Biochemist: The target is a WGR domain-containing protein from Fodinibius sediminis, possibly just one domain of it.

Target sequence: MSDIHLRLREYYVKGSYRGFYKVKEQRFRMAGITFVTFANGEKEIFATGPFREGALEAAFKQIDNYYAKQQYRSQAV

Starting binder, an 88-residue minibinder: SEEEYEALFAALVQQFQTEAAQILNENDSLSTVKSKLKKAYNKYKKDLKKVYKKAPKSAKKLYKDFLKELKDIYNYVLGLAKEKFKHQ

Here is the predicted structure of the unmutated complex.
Amino acid sequence: MSDIHLRLREYYVKGSYRGFYKVKEQRFRMAGITFVTFANGEKEIFATGPFREGALEAAFKQIDNYYAKQQYRSQAV
Amino acid sequence: SEEEYEALFAALVQQFQTEAAQILNENDSLSTVKSKLKKAYNKYKKDLKKVYKKAPKSAKKLYKDFLKELKDIYNYVLGLAKEKFKHQ
Repeated sequence: MSDIHLRLREYYVKGSYRGFYKVKEQRFRMAGITFVTFANGEKEIFATGPFREGALEAAFKQIDNYYAKQQYRSQAV
Repeated sequence: SEEEYEALFAALVQQFQTEAAQILNENDSLSTVKSKLKKAYNKYKKDLKKVYKKAPKSAKKLYKDFLKELKDIYNYVLGLAKEKFKHQ
């Protein structure tokens, strides 16, 4: 099972991804891509993609990187 | 062909949109975001015009439509920045 399917399944089942909720979504029609804003109460993450699921995947990857950076920073002390 | 120029216009607008999201993610003040966002917007406006100058005259409406979308993205992201930093 690909990582993409696992991330989308969590989001569709829970309505959130790792504590982040989609708070805004905007689509632009000409060349536009979907622009999403996710938030967890402390952090906002902005992502784009060629359609909704593409933008969601981009946001999920950034959320994963956010948590990975927190873990690295805590361990680097 | 006109289709090739449409793809070039679309790519520039999509690149700006992605860069605008990065500017929001990577910067901690409204002032910095506004400055970087305006610089990026002006750069992509210039790049769109450069592509249009090589395009047939029939591409004028298409060019104007992509310019409008670039402006709409700029204004949308500026609004997001103002919301993100309104308590600073």

Where do they meet?

Structural biologist: Mostly on the target's strands, which present Phe28, Ile33, Phe35 and Phe46 alongside polar Lys24, Gln26, Glu44 and Thr48. The site also takes in a loop, Arg29 to Ala31, and Gln62 on a helix. The binder covers it with helices 1 and 3. Every structure and effect here comes from computational prediction, not measurement. Each round is compared with the reference, the best design so far.

Biochemist: Start with E3A and E83Y. What is their effect on binding?

Structural biologist: Favourable: predicted binding improves, and this becomes the reference. Binder position 3 makes no steady contact either way. On helix 3, Glu83 trades its salt bridge with the target's Lys24 for a tyrosine lying against Val23 and Lys24. A ring can cover lysine's hydrocarbon stem, which may help, though the swaps aren't separated.

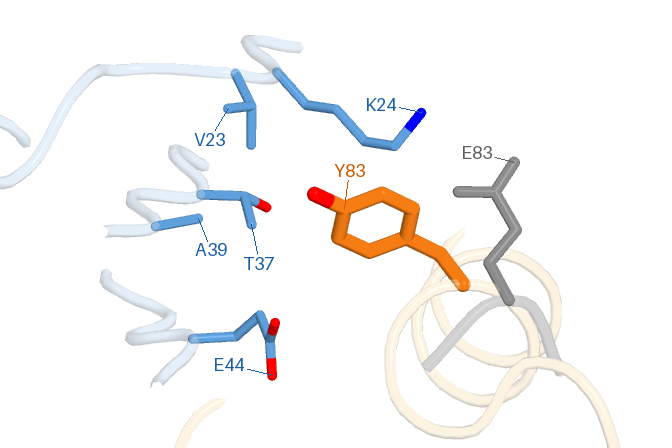
E83Y near target Val23, Lys24 and Glu44, with the old side chain gray, the new one orange and target residues blue. These views use one predicted model apiece and draw its polar contacts as dashes; the text goes by what most predictions agree on, which may be fewer bonds.

Biochemist: Is binding better after E69Y, D72E and Y76R?

Structural biologist: No, it's predicted to be far worse, with no reliable placement of the binder. All three sit on helix 3. In the reference, Glu69 hydrogen-bonds to the target loop's backbone, Asp72 grazes target Phe28, and Tyr76 rests on target Gln26, Phe28 and Phe35. Losing both the loop bonds and that aromatic cover could explain it.

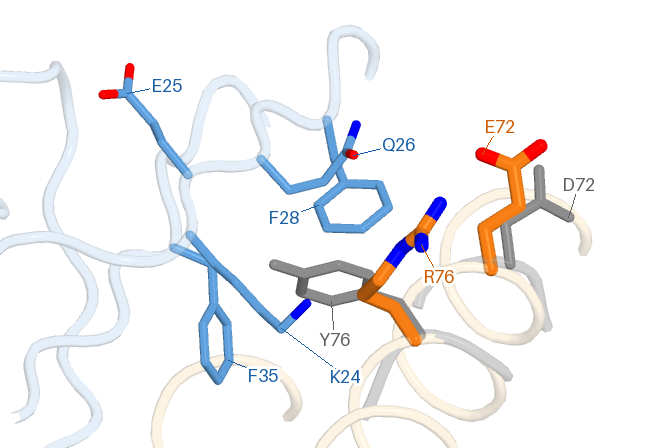
Y76R and D72E, laid onto the earlier design's pose, near target Gln26, Phe28 and Phe35.

Biochemist: Are A10K and F66Y favourable or unfavourable?

Structural biologist: Neither; the prediction looks neutral, so the reference stays. On helix 1, Lys10 reaches the target's Ala31, which alanine only brushes. On helix 3, Tyr66 keeps phenylalanine's contact with target Met30 and adds a hydrogen bond to its backbone. The extra contacts bring no evident gain.

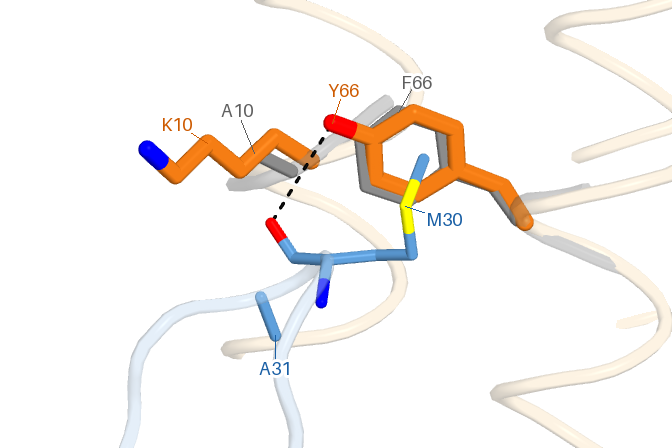
F66Y and A10K beside target Met30 and Ala31.

Biochemist: Would T18Y and A21Y make the binder stick better?

Structural biologist: No, they make predicted binding much worse. On helix 1, Tyr18 loses threonine's hydrogen bond to the target's Thr48. Ala21 sits against target Phe35 and Phe46, whereas Tyr21 stretches along Phe46, Ala47 and Thr48 and bonds to Gln62. The binder's Asn25 loses its own bond to Gln62, so the ring may be displacing a useful neighbour.

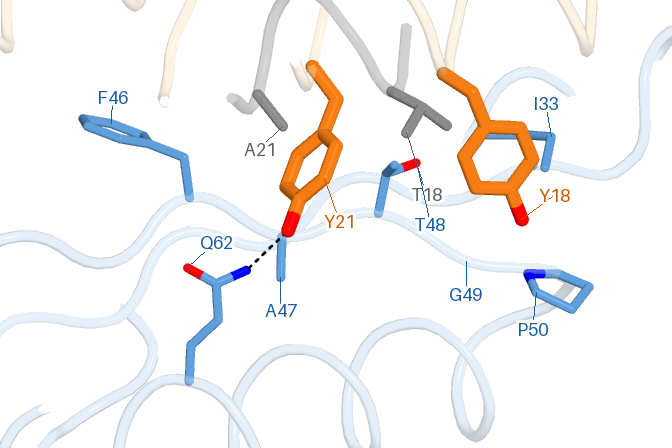
A21Y and T18Y near target Phe46, Ala47, Thr48 and Gln62.

Biochemist: Do Y76I and Y83K strengthen the binder's hold?

Structural biologist: No, the computed hold is far weaker, and the binder's position becomes uncertain. Isoleucine lacks the flat ring that Tyr76 spreads over the target's Phe28 and Phe35, and Lys83 would bring a positive charge near target Lys24. Either could contribute.

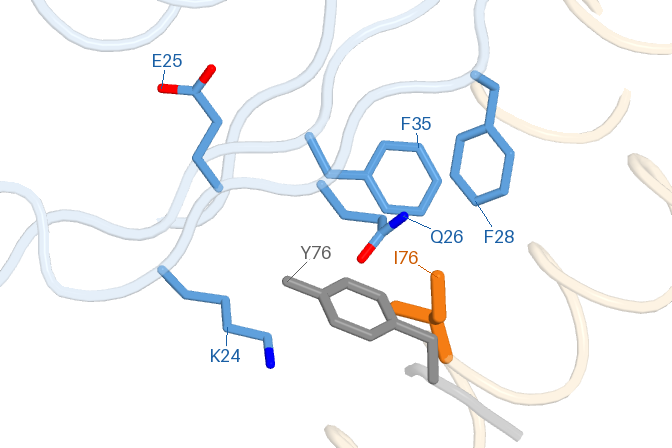
Y76I near target Gln26, Phe28 and Phe35.

Biochemist: How would you characterise F66H, Y76H and L80H?

Structural biologist: As strongly unfavourable in the prediction, with no trustworthy arrangement to inspect. In the reference, Phe66 covers the target's Met30, Tyr76 its Phe28 and Phe35, and Leu80 its Lys24, Phe35 and Phe46. Histidine is more polar and probably suits these greasy surfaces poorly.

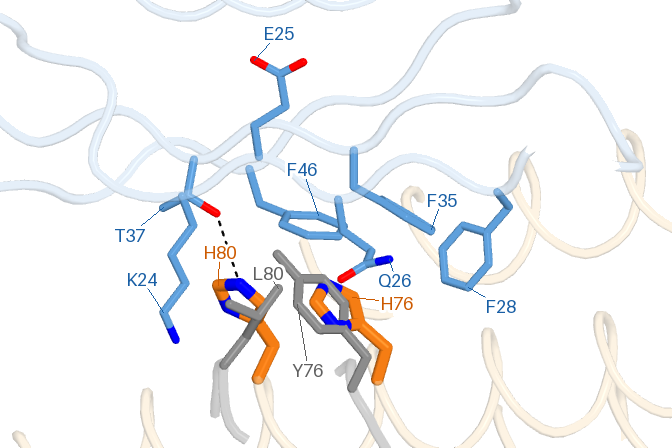
Y76H and L80H near target Lys24, Phe28, Phe35 and Phe46.

Biochemist: Is binding better after N25M and I73V, or not?

Structural biologist: Not. It's modelled as far worse. Asn25, on helix 1, hydrogen-bonds to the target's Phe46 backbone and to Gln62. Methionine touches target Ile45 and Phe46 but makes neither bond. On helix 3, Val73 still meets target Phe28, as isoleucine does. I suspect the lost bonds, although the binder's Thr18 and Ala21 also lose contacts.

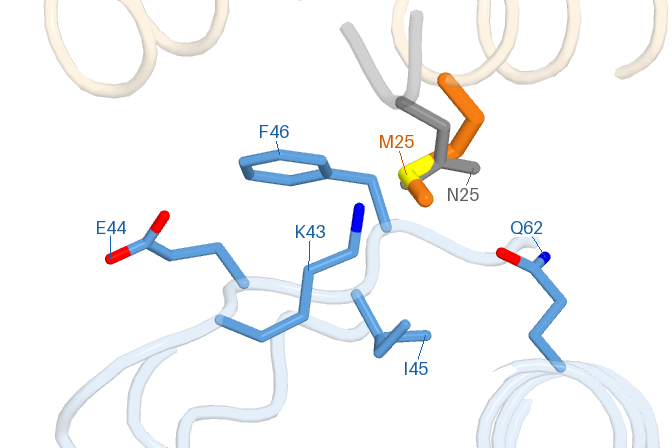
N25M near target Ile45, Phe46 and Gln62.

Biochemist: Which way do A21V and E69K go?

Structural biologist: Heavily unfavourable, by prediction, and the complex can't be placed with confidence. Branched valine may crowd the spot where Ala21 meets the target's Phe35 and Phe46. Lysine, unlike Glu69, cannot accept hydrogen bonds from the target loop's backbone. I can't divide the blame.

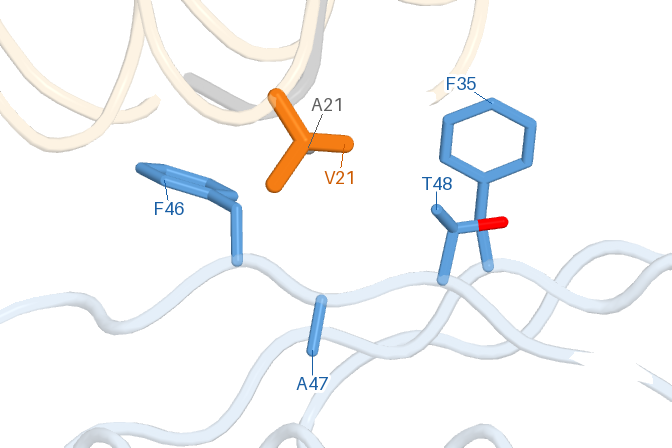
A21V near target Phe35, Phe46 and Thr48.

Biochemist: Do Q17N, T18S and Y83E help it stick?

Structural biologist: No, predicted binding stays roughly where it is, and so does the reference. On helix 1, Asn17 keeps glutamine's contact with the target's Ile33 and takes up a hydrogen bond to Thr48, which Ser18 now only skims. Glu83 restores the salt bridge to target Lys24. Tyr83 therefore seems dispensable, at least in this combination.

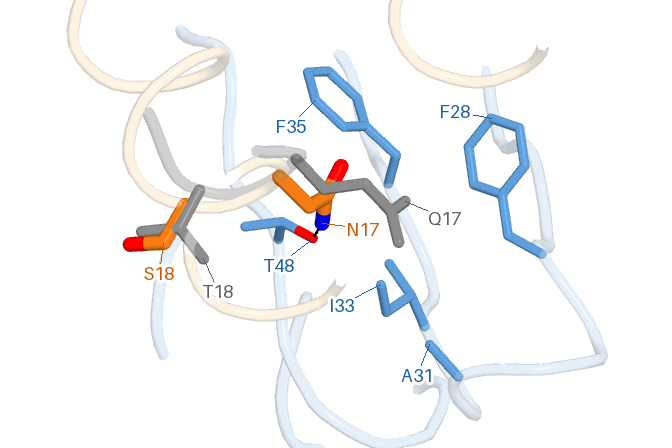
Q17N and T18S near target Ile33 and Thr48.

Biochemist: Does the grip tighten with Q17H and D72V?

Structural biologist: No, it's expected to weaken. His17 adds the target's Phe28 and Thr48 to glutamine's Ile33 contact, and Val72 settles against Phe28, which aspartate hardly reaches. The binder's Thr18 loses its bond to Thr48, but these contacts don't clearly explain the decline.

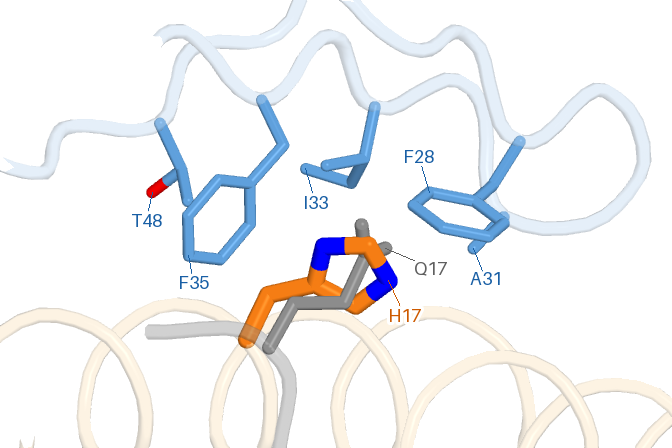
Q17H near target Phe28, Ile33 and Thr48.

Biochemist: What is the effect of Y76F and K84L?

Structural biologist: Predicted binding suffers badly, leaving no dependable model of the complex. Phe76 keeps the ring and drops only the hydroxyl, while Leu84 replaces a helix 3 lysine that rests on the target's Phe46. The hydroxyl or the lysine may matter, but the reference's contacts don't account for so large a fall.

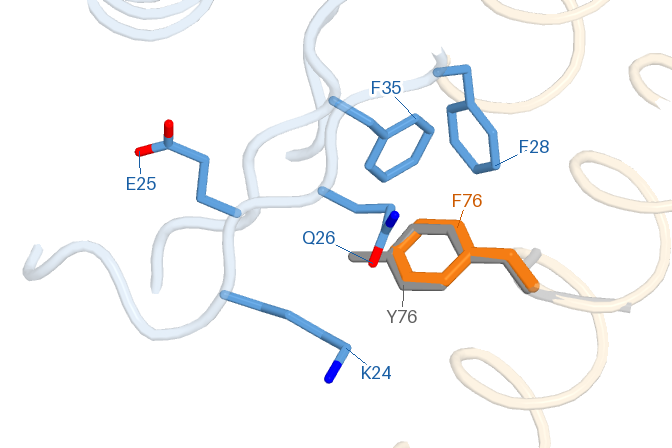
Y76F near target Gln26, Phe28 and Phe35.

Biochemist: Is binding any better with L24H, F66M and Y76M?

Structural biologist: No, far worse in the prediction, and the binder finds no convincing position. His24 puts a polar ring where leucine, on helix 1, meets the target's Phe35 and Phe46. Flexible methionines replace the rings against target Met30 and Phe28. Together they plausibly loosen the hydrophobic fit across both helices.

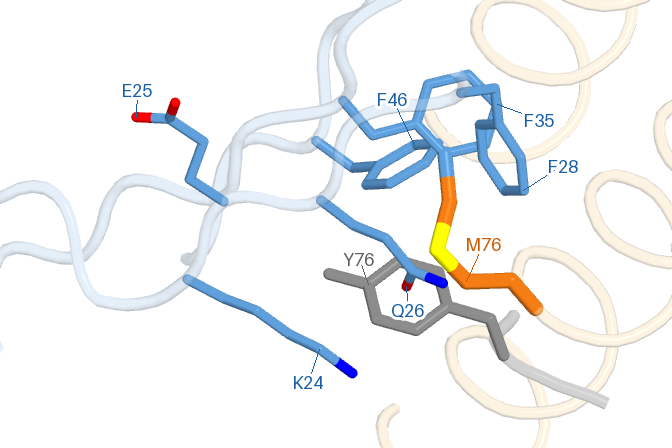
Y76M near target Gln26, Phe28 and Phe35.

Biochemist: V13L and V77T: favourable or unfavourable?

Structural biologist: Neither; they compute as about neutral and aren't kept. Leu13, on helix 1, still touches the target's Ala31. Thr77, on helix 3, is shaped much like valine and still touches target Phe35. The binder's Thr18 loses its bond to Thr48, which suggests that bond isn't essential.

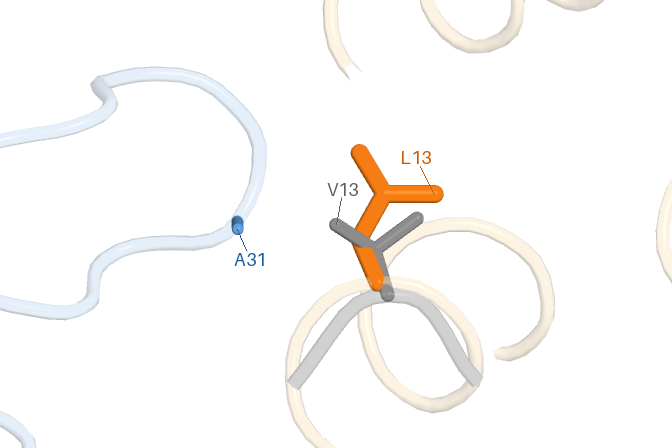
V13L beside target Ala31.

Biochemist: Would it stick better with F66R and E69A?

Structural biologist: No, modelled binding gets worse. Arg66 keeps phenylalanine's contact with the target's Met30 and bonds to its backbone. Ala69 also touches Met30, but gives up glutamate's contact with target Phe28 and its bonds to the Met30 and Ala31 backbone. The arginine apparently can't make up for that.

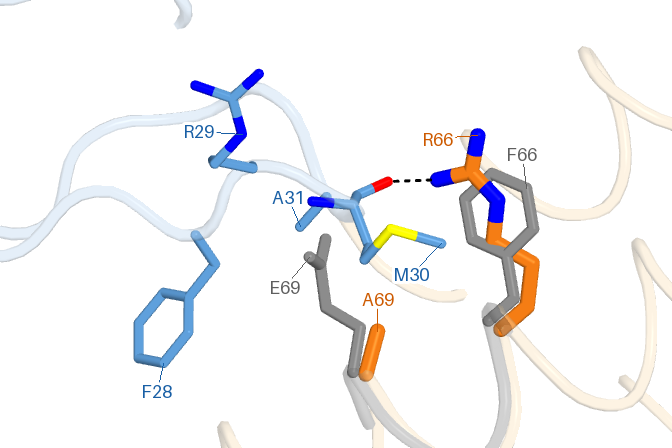
E69A and F66R near target Phe28, Met30 and Ala31.

Biochemist: Do Q17A, N27A and F66Y strengthen the hold?

Structural biologist: Yes, predicted binding strengthens, and this becomes the reference. Ala17 meets the target's Phe35, where glutamine meets Ile33. Tyr66 bonds to the target's Met30 backbone and extends its contact to Ala31. Position 27, in a binder loop, has no steady contact before or after. The binder's Ile73 gains Phe35 and Tyr83 gains Glu44, while Thr18 and Ala21 lose contacts. A smaller residue at 17 may let the helices reseat. F66Y was neutral alongside A10K, so no single swap earns the credit.

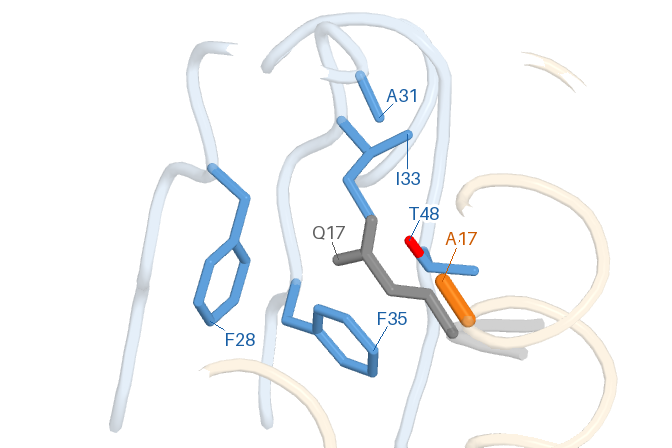
Q17A near target Phe28, Ile33 and Phe35.

Biochemist: How do Y5V, K38L and L80A affect binding?

Structural biologist: Unfavourably: the predicted binding drops. Binder positions 5 and 38, on helices 1 and 2, make no steady target contact either way. Ala80 keeps leucine's contact with the target's Phe46 but no longer reaches Lys24, and the binder's Tyr83 loses Lys24 too. Lost bulk is a likely cause, though the distant swaps could affect the fold.

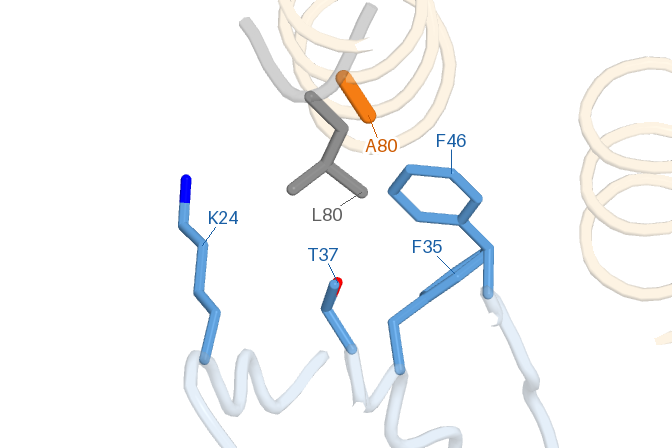
L80A near target Lys24, Phe35 and Phe46.

Biochemist: Is binding better after Y76L, V77D and K84R?

Structural biologist: No, it's computed to be far worse. Leu76 keeps tyrosine's partners and adds the target's Lys24. Asp77 puts a charge against target Phe35 in place of valine, which is probably costly. Arg84 leaves target Phe46 and forms a salt bridge with Glu44, but comes close to the like-charged Lys43. The binder's Asn25 also loses its bond to Gln62.

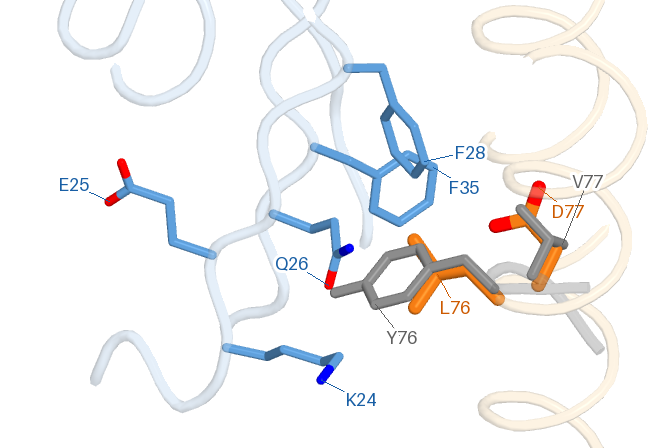
Y76L and V77D near target Lys24, Gln26, Phe28 and Phe35.

Biochemist: What is the verdict on L24M, N25Y and D72S?

Structural biologist: Very unfavourable, as predicted binding goes. Met24 preserves leucine's contact with the target's Phe46, and Ser72 sits more closely against target Phe28 than aspartate. Tyr25 touches target Gln62 but loses asparagine's bonds to it and to the Phe46 backbone. As with methionine, bulk seems a poor substitute for those bonds.

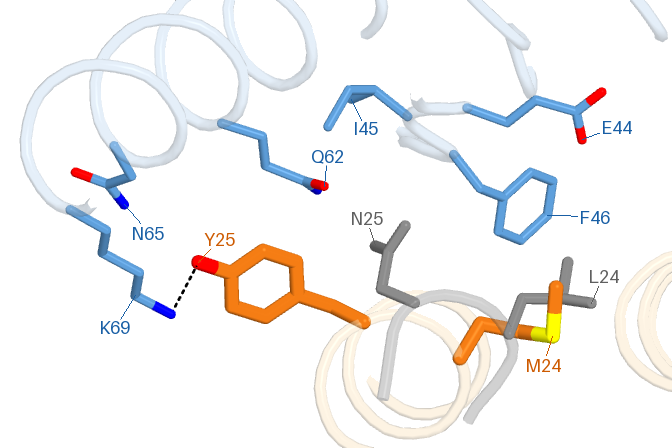
N25Y and L24M near target Ile45, Phe46 and Gln62.

Biochemist: Do A21L, N25D and L80S make it stick better?

Structural biologist: No, predicted binding is worse. Leu21 presses on the target's Phe35, Phe46, Ala47 and Thr48, where alanine now makes only glancing contact. Asp25 lacks asparagine's hydrogen-bond donor, loses the bonds to Phe46 and Gln62, and merely brushes target Lys43. Ser80 keeps Phe46 but loses target Lys24. Those losses probably outweigh anything the leucine adds.

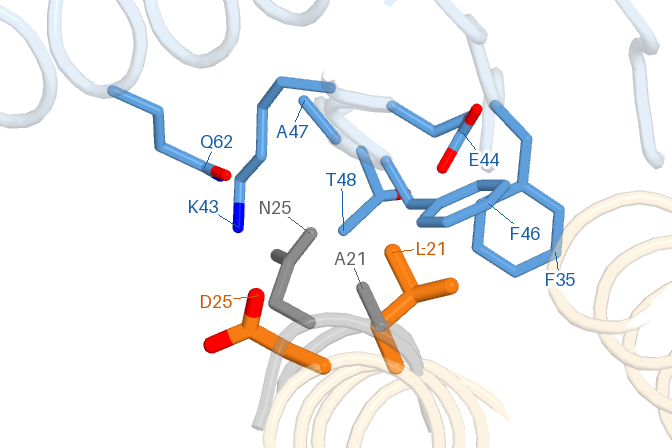
A21L and N25D near target Phe35, Phe46, Thr48 and Gln62.

Biochemist: Which design comes out best overall?

Structural biologist: The one from round 15, carrying E3A, Q17A, N27A, F66Y and E83Y. It is predicted to bind better than the start, with a confidently modelled interface.

Final sequence: SEAEYEALFAALVQQFATEAAQILNEADSLSTVKSKLKKAYNKYKKDLKKVYKKAPKSAKKLYKDYLKELKDIYNYVLGLAKYKFKHQ

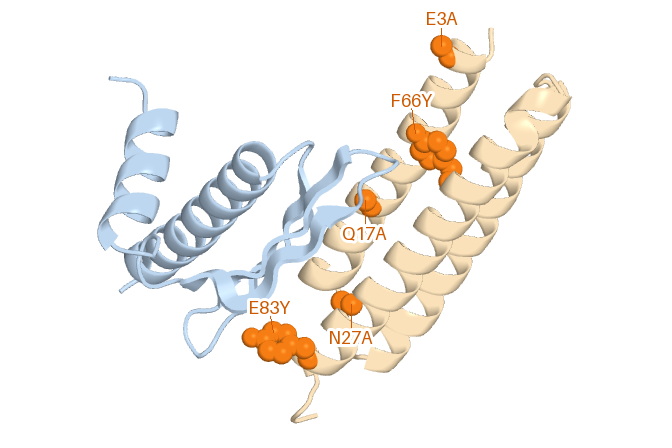
The whole final complex, with the target pale blue, the binder pale orange and side chains that differ from the start as orange spheres.

Biochemist: So what does this target want from a binder?

Structural biologist: The predictions favour hydrophobic cover for its exposed phenylalanines, flanked by hydrogen bonds to its backbone. The binder's Ile73, Tyr76 and Val77 cover target Phe28 and Phe35, while Leu24, Leu80 and Lys84 meet Phe46. On one flank, the binder's Asn25 bonds to the Phe46 backbone and Gln62. On the other, its Glu69, Tyr66 and Gln14 bond to the target's loop. Alanine at binder position 17 and tyrosine at 83 belong to the best combination, though neither is shown to be necessary.

They disfavour replacing the binder's Tyr76, Glu69 or Asn25, enlarging Ala21, shrinking Leu80, or putting a charge at 77, where neutral threonine seems tolerated. Every swap comes with others, so these are inferences, firmest where different replacements all fare poorly, as at 76, 69, 25, 21 and 80.